The target is a GRAM domain-containing protein from Marinilactibacillus.

Target sequence: MKNKQSALILPPDEKVILEKRANFKYKWYNYIGGKVVLTNKALYFKSHKLNLKKDTTRIVLENIHVLRKGNSLKVIPNRMIVGDREGNEYTFVVTNRNEFYNAVEEQLK

Starting antibody Fv, with heavy chain (HC) and light chain (LC) each numbered sequentially: VH: QVQLVQSGAEVKKPGASVKVSCKASGYTFTNYFMHWVRQAPGQGLEWIGYISPKTGEPYYNQKFKNRVTMTRDTSTSTAYMELSRLRSEDTAVYYCAREERPKVDGILVMAIWGQGTTLTVSS VL: DIQMTQSPSSLSASVGDRVTITCKASQSADFLGVNLLNWYQQKPGKAPKLLIYAASNLQSGVPSRFSGSGSGTDFTLTISPVQAEDFATYYCQQYYKGDYTFGAGTKLELK

In silico complex, binder last:
């Protein structure tokens, strides 16, 4: 698996723990395809879409207030839901959601 | 034993500044946010703000944003709160409190508190 | 701007009584299915002590005679049966969009 340096630029002391393809929803935006990336300091979402607007969202781990699992269509266990200290809600639709959720949970310990 | 020990009582005049310290022991100082809360005589609790001791980044209650500065020294495991342009209304007991998460998917709470620092502001 | 209204402001009770303290928030405490509301006990001259977190969960070491209930904007702390050591002031506290807000407090006096 190739390192993704060209798509996501990290500070020198920050390193990738896990990344997966995901769809991402924030506030009233529709779901956007891209990658969710866990580092030792943050969650990132990097959009696949080439555009003139910001294509990266960063959620600092220590600013995560609530971390929860959710289902699509009430039965598909593929959502990870993040709430931050400012009350923002972020939803990730991720295959093998439990693996990614558990990795985030470990960093919050 | 987890413990927060605060600096001693202060008496100040209006217009002055005060800097209260909160020395942490018994845990990894940088792993837990530190809050500051005050209580005027006969009054309820009032939240002032918090600081990440890892990054030094503070977040302030808007009421205090122009007069409060929160800092920390990781080498001494000590958090500081400085309040400037003091008024008589700032007379209160000032507490530091360590934030923690009782459950991963739960709420962040103020569970460990310092003993309080009494500030008296009088002419 | 969050307002937390506690009722009553004070009450008296005997050992063995059931007492109920209410807290009403101007904004819903629900955030992603968690009620971001806590209860603290404070005795004279002492720092506050956390009793209940997320509306209904007992903090470690808190006796089961304390219980919390409610959701959204309306919350209740119940003490049953009241013991002599429960003389104190009780505060609810909401976390909302980065800000912490305490209620004005309810003073419980033993008869």
């Amino acid at each position: 698996m190739k390192n993704k340096q060209s798509a996501l630029i990290l500070p020198p002391d920050e390193k990738v723990i896990l990344e997966k393809r995901a769809n991402f929803k924030y506030k009233w935006y529709n779901y956007i395809g891209g990658k969710v990336v866990l580092t030792n300091k943050a969650l990132y979402f990097k959009s696949h879409k080439l555009n003139l607007k910001k294509d990266t969202t960063r959620i600092v781990l220590e600013n995560i207030h609530v971390l929860r699992k959710g289902n699509s269509l009430k039965v598909i266990p593929n959502r990870m839901i993040v709430g931050d200290r400012e009350g923002n809600e972020y939803t990730f639709v991720v295959t093998n959601r439990n693996e990614f959720y558990n990795a985030v949970e470990e960093q919050l310990k | 034993q987890v413990q927060l020990v605060q600096s001693g009582a202060e008496v100040k005049k209006p217009g002055a500044s005060v800097k209260v310290s909160c020395k942490a022991s018994g845990y990894t100082f940088t792993n837990y946010f530190m809050h500051w809360v005050r209580q005027a005589p006969g009054q309820g609790l009032e939240w002032i703000g918090y600081i990440s001791p890892k990054t030094g980044e503070p977040y302030y209650n808007q009421k205090f944003k122009n007069r409060v500065t929160m800092t920390r020294d990781t080498s001494t495991s000590t958090a500081y709160m400085e309040l400037s342009r003091l008024r008589s209304e700032d007379t209160a007991v000032y507490y530091c409190a360590r934030e923690e998460r009782p459950k991963v998917d739960g709420i962040l709470v103020m569970a460990i508190w310092g003993q309080g620092t009494t500030l008296t502001v009088s002419s | 701007d969050i307002q937390m209204t506690q009722s009553p402001s004070s009450l008296s009770a005997s050992v063995g009584d059931r007492v109920t303290i209410t807290c009403k928030a101007s904004q819903s405490a629900d955030f992603l299915g968690v009620n971001l509301l806590n209860w603290y006990q404070q005795k004279p001259g002492k720092a506050p002590k956390l009793l209940i977190y997320a509306a209904s969960n007992l903090q470690s070491g808190v006796p089961s005679r304390f219980s919390g209930s409610g959701s959204g904007t309306d919350f209740t702390l119940t003490i049953s049966p009241v013991q002599a050591e429960d003389f104190a002031t009780y505060y609810c506290q909401q976390y909302y969009k980065g800000d912490y807000t305490f209620g004005a407090g309810t003073k419980l006096e033993l008869k």

Every structure and binding effect described here is a computer prediction, not a measurement.

## Mutant 1

HC E99D/G106Y/L108S is computed to be strongly unfavorable. In the starting CDR-H3, Glu99 forms a salt bridge with target Arg85, Gly106 grazes target His65 and Val66, and Leu108 holds target His65 through packing and a backbone hydrogen bond. The mutant has no reliable docked model. The shorter Asp may fall short of the arginine, and Ser offers little packing surface, but the three effects cannot be separated. The starting design remains the parent sequence.

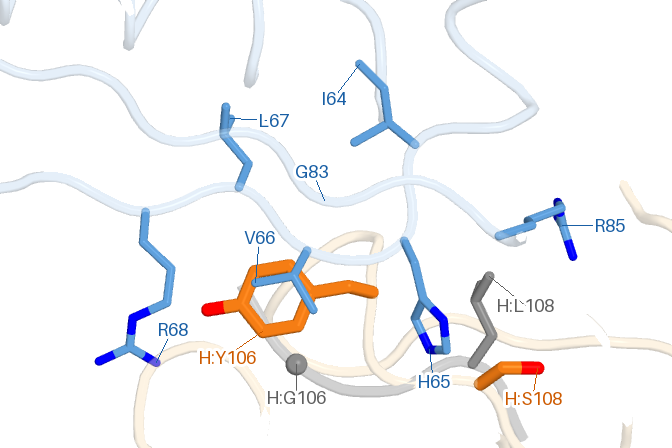
HC G106Y/L108S overlaid on the parent pose near target His65, Val66 and Arg85, with old side chains gray, new ones orange and target residues blue. Only one of the repeated predictions is pictured each time, with dashes for its possible hydrogen bonds; the description keeps to bonds found in a majority of the models.

## Mutant 2

With HC G106N, the modelled interaction gets stronger. Where Gly had no side chain to offer, Asn lies against target Leu67, Glu105 and Leu108 and hydrogen-bonds to target Tyr101 and Glu105. Its amide can both donate and accept hydrogen bonds, which probably suits this partly polar patch and outweighs the loss of the backbone bond from HC Leu108 to target His65. The mutation joins the parent sequence.

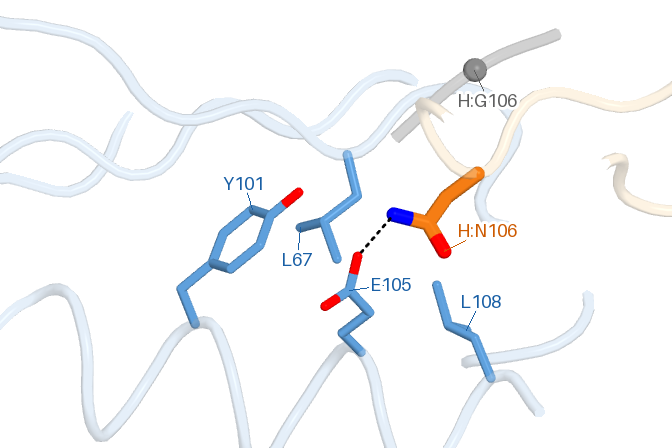
HC G106N among target Leu67, Tyr101, Glu105 and Leu108, with the old binder overlaid on the new pose.

## Mutant 3

LC Y95W, in CDR-L3, is computed to be favorable. Tyr packs against target His65 and hydrogen-bonds to the target backbone at Asp84, Arg85 and Gly87. Trp gives up those bonds and spreads across target His65, Arg85 and Gly87, suggesting that the broader ring more than repays them in this setting. LC Trp95 is carried forward.

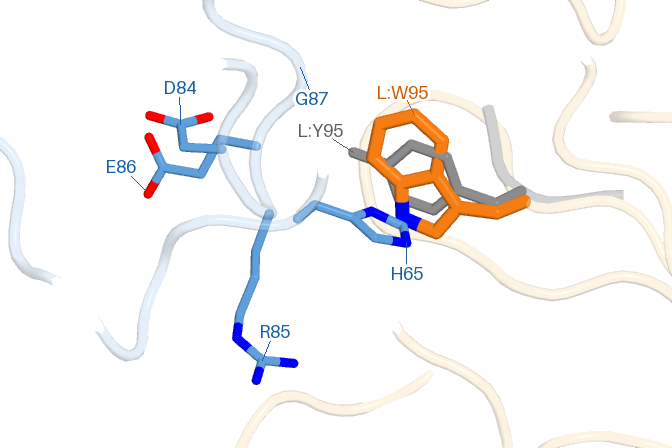
LC Y95W beside target His65, Asp84, Arg85 and Gly87.

## Mutant 4

LC L36Y makes the modelled interaction weaker and is dropped. This CDR-L1 leucine only brushes target His65 and Val66, whereas Tyr presses against both. However, HC Asn106 loses its packing with target Leu67, LC Phe31 with target Glu89, and LC Leu32 with target Val66. The larger ring may gain its contacts by nudging other residues out of place.

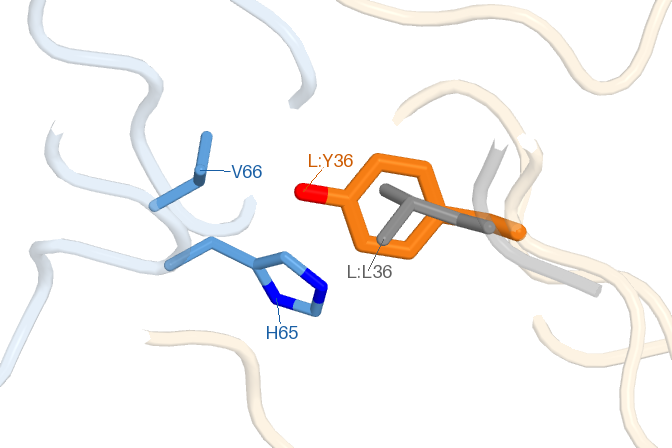
LC L36Y next to target His65 and Val66.

## Mutant 5

For HC R101S/D105Y/N106D, the modelled interaction gets much weaker. HC Arg101 hydrogen-bonds to the backbone of target Ile64 and leans on target Leu108, and Ser does neither. HC Asp106 trades the Asn contacts for a backbone bond with target His65, possibly because its charge is repelled by target Glu105. HC Tyr105 gains packing against target Arg68 while LC Val34 loses it. No single cause is isolated, and the parent sequence stands.

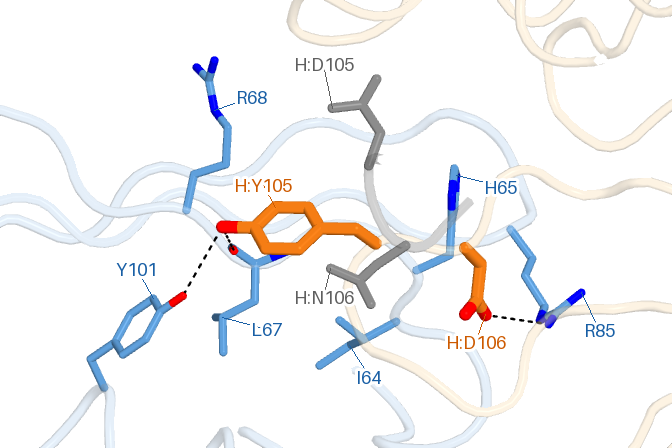
HC D105Y/N106D near target His65, Leu67, Arg68 and Tyr101, with the old binder overlaid on the new pose.

## Mutant 6

Combining HC Y50T/R101G with LC F31Y is computed to be highly unfavorable. The contact of HC Tyr50 with target Arg85 disappears, as do those of HC Arg101 with target Ile64 and Leu108. HC Asn106 also loses its hydrogen bonds to target Tyr101 and Glu105. LC Tyr31 keeps the Phe packing and adds a bond to the backbone of target Asn88, but this and other new contacts apparently cannot compensate. The set is discarded.

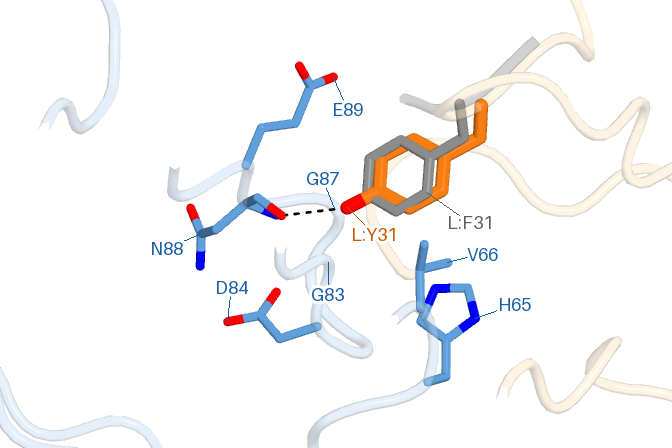
LC F31Y with target Val66, Gly83, Gly87, Asn88 and Glu89.

## Mutant 7

HC E99K/N106K with LC L32K leaves the modelled interaction far weaker, and none of the three is kept. The lysines replace the salt-bridge partner of target Arg85, the amide that bonds to target Tyr101 and Glu105, and a leucine resting on target Val66, Ile81 and Glu89. The complex is too uncertain to assign new contacts. Repulsion between HC Lys99 and target Arg85 is one plausible contributor.

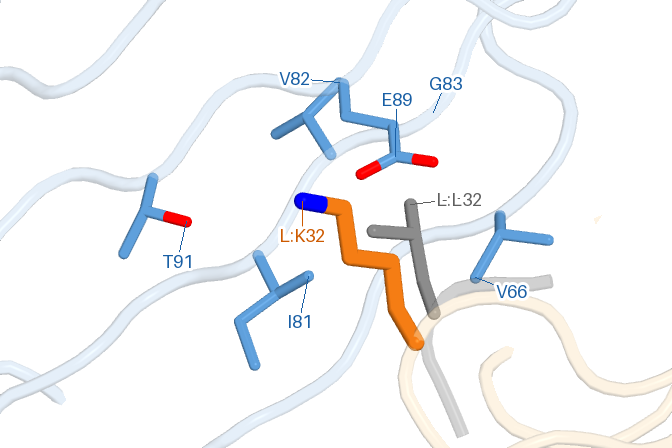
LC L32K overlaid on the parent pose near target Val66, Ile81 and Glu89.

## Mutant 8

LC G33P is computed to be about neutral. The Gly backbone hydrogen-bonds to target Arg68, while Pro only skims target Arg68, Lys69 and Ile81. The backbone bond from LC Leu32 to that arginine also goes. Elsewhere, target Glu62 exchanges its hydrogen bond with HC Ser52 for a salt bridge with HC Lys54, so gains and losses may cancel. The parent sequence keeps Gly.

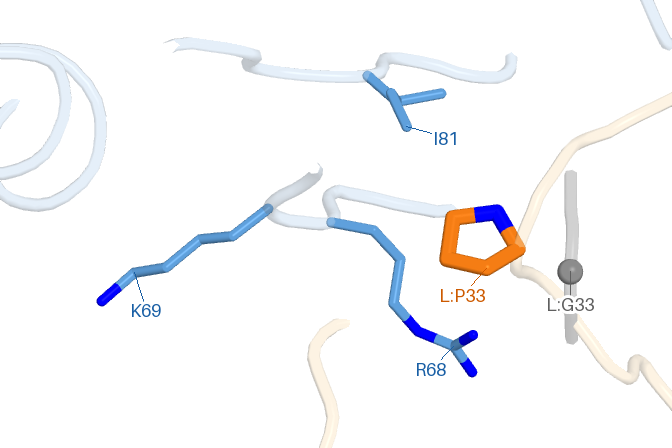
LC G33P beside target Arg68, Lys69 and Ile81.

## Mutant 9

After HC I107F, the modelled interaction is essentially unchanged. Ile makes only glancing contact with target His65 and Val66, and Phe settles against the histidine. HC Leu108 and LC Trp95 already pack there, which may explain why another ring adds little. The mutation is not adopted.

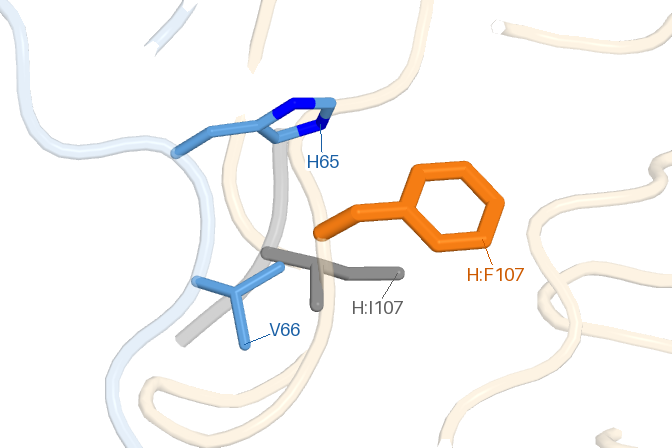
HC I107F near target His65 and Val66.

## Mutant 10

LC V34T has no clear effect on the modelled interaction. Val packs against target Arg68, and the similarly sized Thr hydrogen-bonds to it instead, while LC Leu32 loses its backbone bond to the same residue. This looks like an even trade, and Val stays.

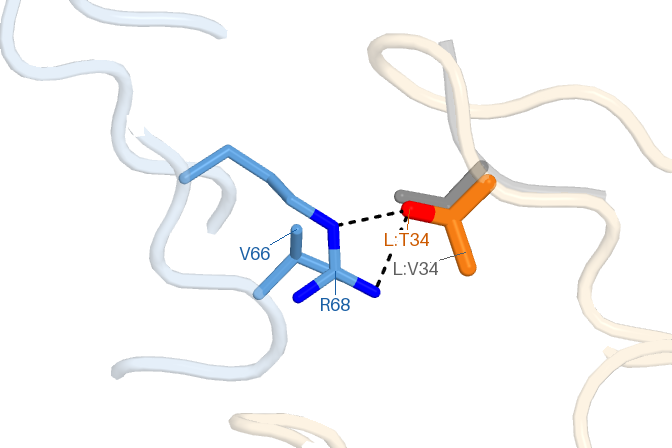
LC V34T with target Val66 and Arg68.

## Mutant 11

HC E99D/R101W/L108E is computed to be very unfavorable. It alters the CDR-H3 residues that pair with target Arg85, bond to the backbone of target Ile64 and cover target His65. No dependable binding mode emerges, so any explanation is tentative: a shortened acid, a bulky ring and a charge in place of a hydrophobic group could each do harm. The parent sequence is retained.

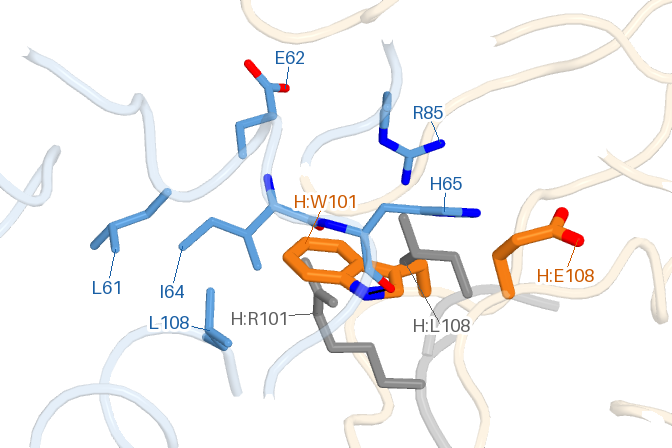
HC R101W/L108E near target Ile64, His65, Arg85 and Leu108.

## Mutant 12

With HC Y50S in CDR-H2, the modelled interaction stays about the same. Tyr rests against target Arg85, and Ser makes no lasting contact. Meanwhile HC Asp105 picks up target Leu67 and Arg68, and HC Asn106 gains packing with target Leu108. Either the ring contributes little or these gains offset its removal. Tyr remains in the parent sequence.

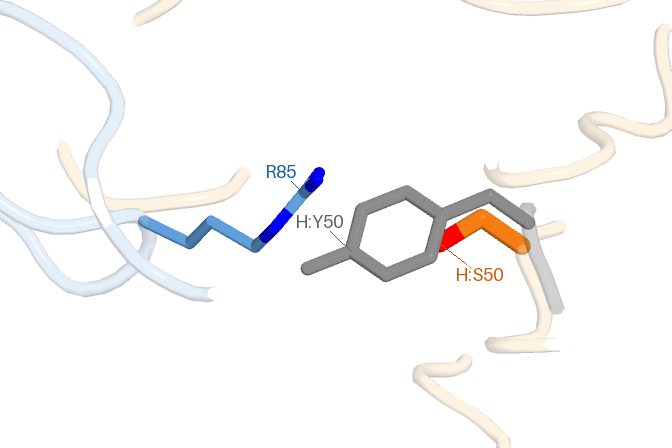
HC Y50S beside target Arg85.

## Mutant 13

LC K97V is computed to be roughly neutral and is not kept. Both side chains sit at the fringe of target Arg85 and Glu86, suggesting that the charge at this CDR-L3 position matters little. The extra HC Asp105 and Asn106 contacts seen in mutant 12 appear again, with no net benefit.

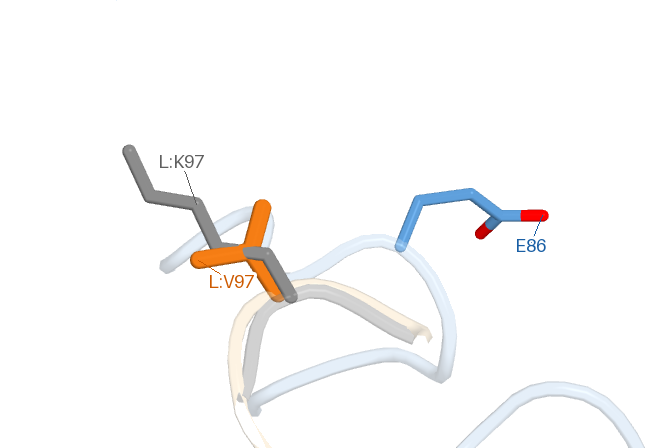
LC K97V near target Glu86.

## Mutant 14

HC D105G makes the modelled interaction neither stronger nor weaker. Asp has no persistent target contact in the parent sequence, and Gly only just reaches target Leu67. There seems to be little to lose by removing this side chain here. Asp is retained.

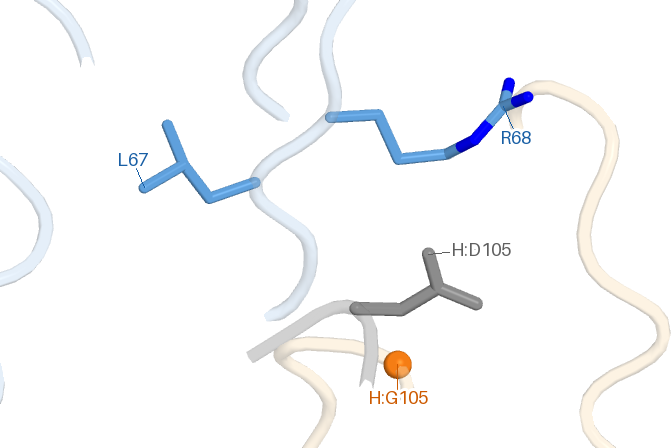
HC D105G near target Leu67 and Arg68.

## Mutant 15

HC S52H together with LC L32Y/W95D is computed to be neutral overall. HC His52 preserves the hydrogen bond to target Glu62. LC Tyr32 gives up target Val66 but adds packing with target Arg68 and a hydrogen bond to target Glu89. LC Asp95 contacts and hydrogen-bonds to target His65, without the reach of Trp over target Arg85 and Gly87. Opposing effects may be hidden in the total, and the parent sequence does not change.

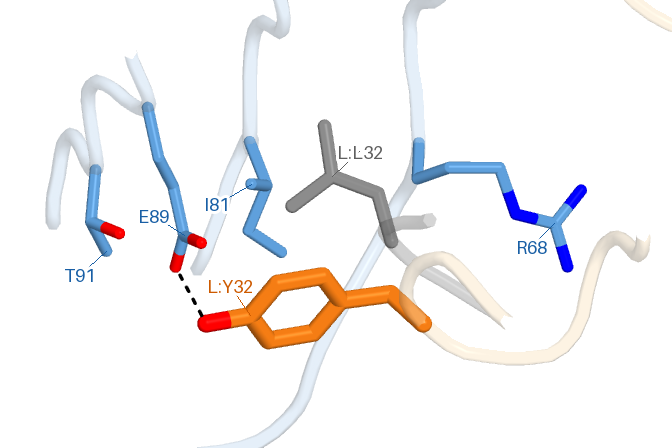
LC L32Y among target Arg68, Ile81 and Glu89, with the old binder overlaid on the new pose.

## Mutant 16

When HC Y32H/P102M is combined with LC L32Q, the modelled interaction gets stronger. Neither HC position contacts the target consistently, before or after. LC Gln32 loses target Val66 but keeps the packing with target Ile81 and Glu89 and the backbone bond to target Arg68, and adds a hydrogen bond to the backbone of target Val82. HC Asp105 and Asn106 now both bond to the backbone of target Leu67, and HC Asp105 packs against target Arg68.

The Gln amide offers the most direct explanation, but replacing HC Pro102 could also let CDR-H3 settle differently, and no mutant separates the three. All enter the parent sequence.

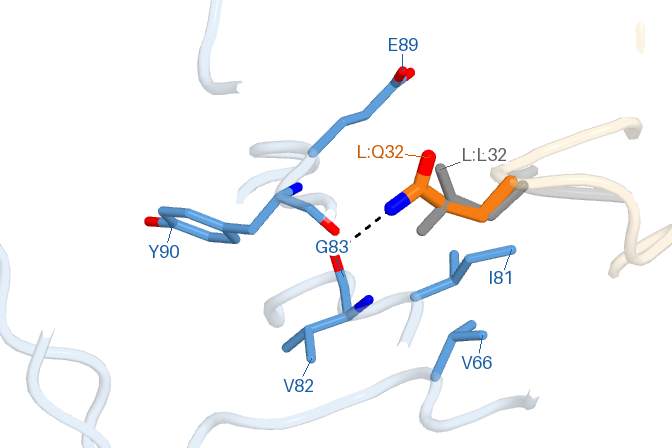
LC L32Q with target Val66, Ile81, Val82 and Glu89.

## Mutant 17

LC G33Q leaves the modelled interaction much as it was. In the current parent sequence Gly has only marginal contact with target Arg68, whereas Gln both packs against it and hydrogen-bonds to it. The contacts do not explain the lack of benefit. The mutation is left out.

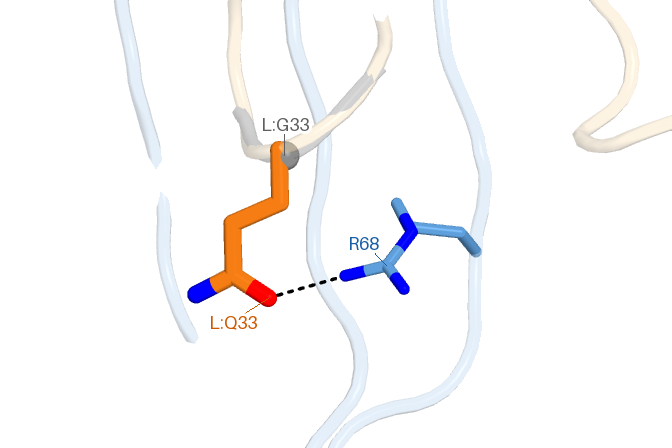
LC G33Q beside target Arg68.

## Final design

The best design is mutant 16, which carries HC Y32H/P102M/G106N and LC L32Q/Y95W. Its modelled interaction is much stronger than that of the starting design, and its interface is predicted with confidence.

Final sequence: VH: QVQLVQSGAEVKKPGASVKVSCKASGYTFTNHFMHWVRQAPGQGLEWIGYISPKTGEPYYNQKFKNRVTMTRDTSTSTAYMELSRLRSEDTAVYYCAREERMKVDNILVMAIWGQGTTLTVSS VL: DIQMTQSPSSLSASVGDRVTITCKASQSADFQGVNLLNWYQQKPGKAPKLLIYAASNLQSGVPSRFSGSGSGTDFTLTISPVQAEDFATYYCQQWYKGDYTFGAGTKLELK

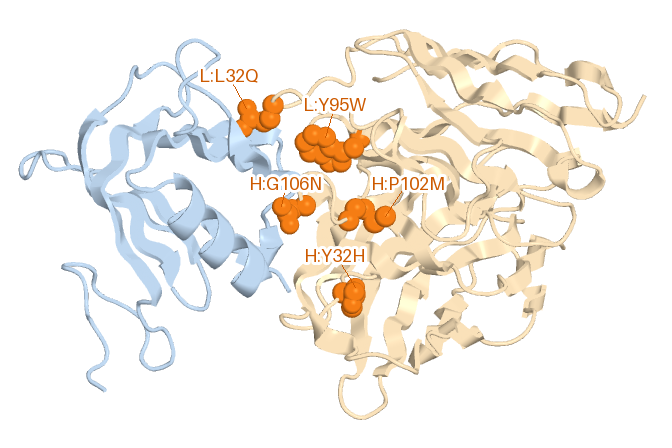
The whole final complex, with the target pale blue, the binder pale orange and side chains that differ from the start as orange spheres.

## What the target wants

The predictions favor a binder that covers the target strands around His65 to Arg68 and Ile81 to Glu89, and reaches the helix bearing target Tyr101 and Glu105. In CDR-H3, this means a neutral amide at HC 106, supported by a single mutation. The models also favor keeping HC Glu99 opposite target Arg85, HC Arg101 at the backbone of target Ile64, and hydrophobic HC Leu108 on target His65, although these were only changed in combinations. HC Phe33 and Ser52 complete the contacts around target Glu62 and Arg85.

On the light chain, Trp is favored over Tyr at LC 95, though Asp is tolerated there in one combination. The aromatic ring of LC Phe31 lies over target Gly83 and Gly87. Gln at LC 32 combines packing with a bond to the target backbone, but its individual contribution is unknown.

The predictions argue against a bulky Tyr at LC 36 and against replacing several CDR-H3 contact residues together. Every mutant that alters HC Glu99 or Arg101, or puts a charge at HC 106, is computed to be far less favorable. The single mutations tried at HC 50, 105 and 107 and LC 33, 34 and 97 make little difference, and extra contact with target His65 or Arg68 is not enough by itself to strengthen the modelled interaction.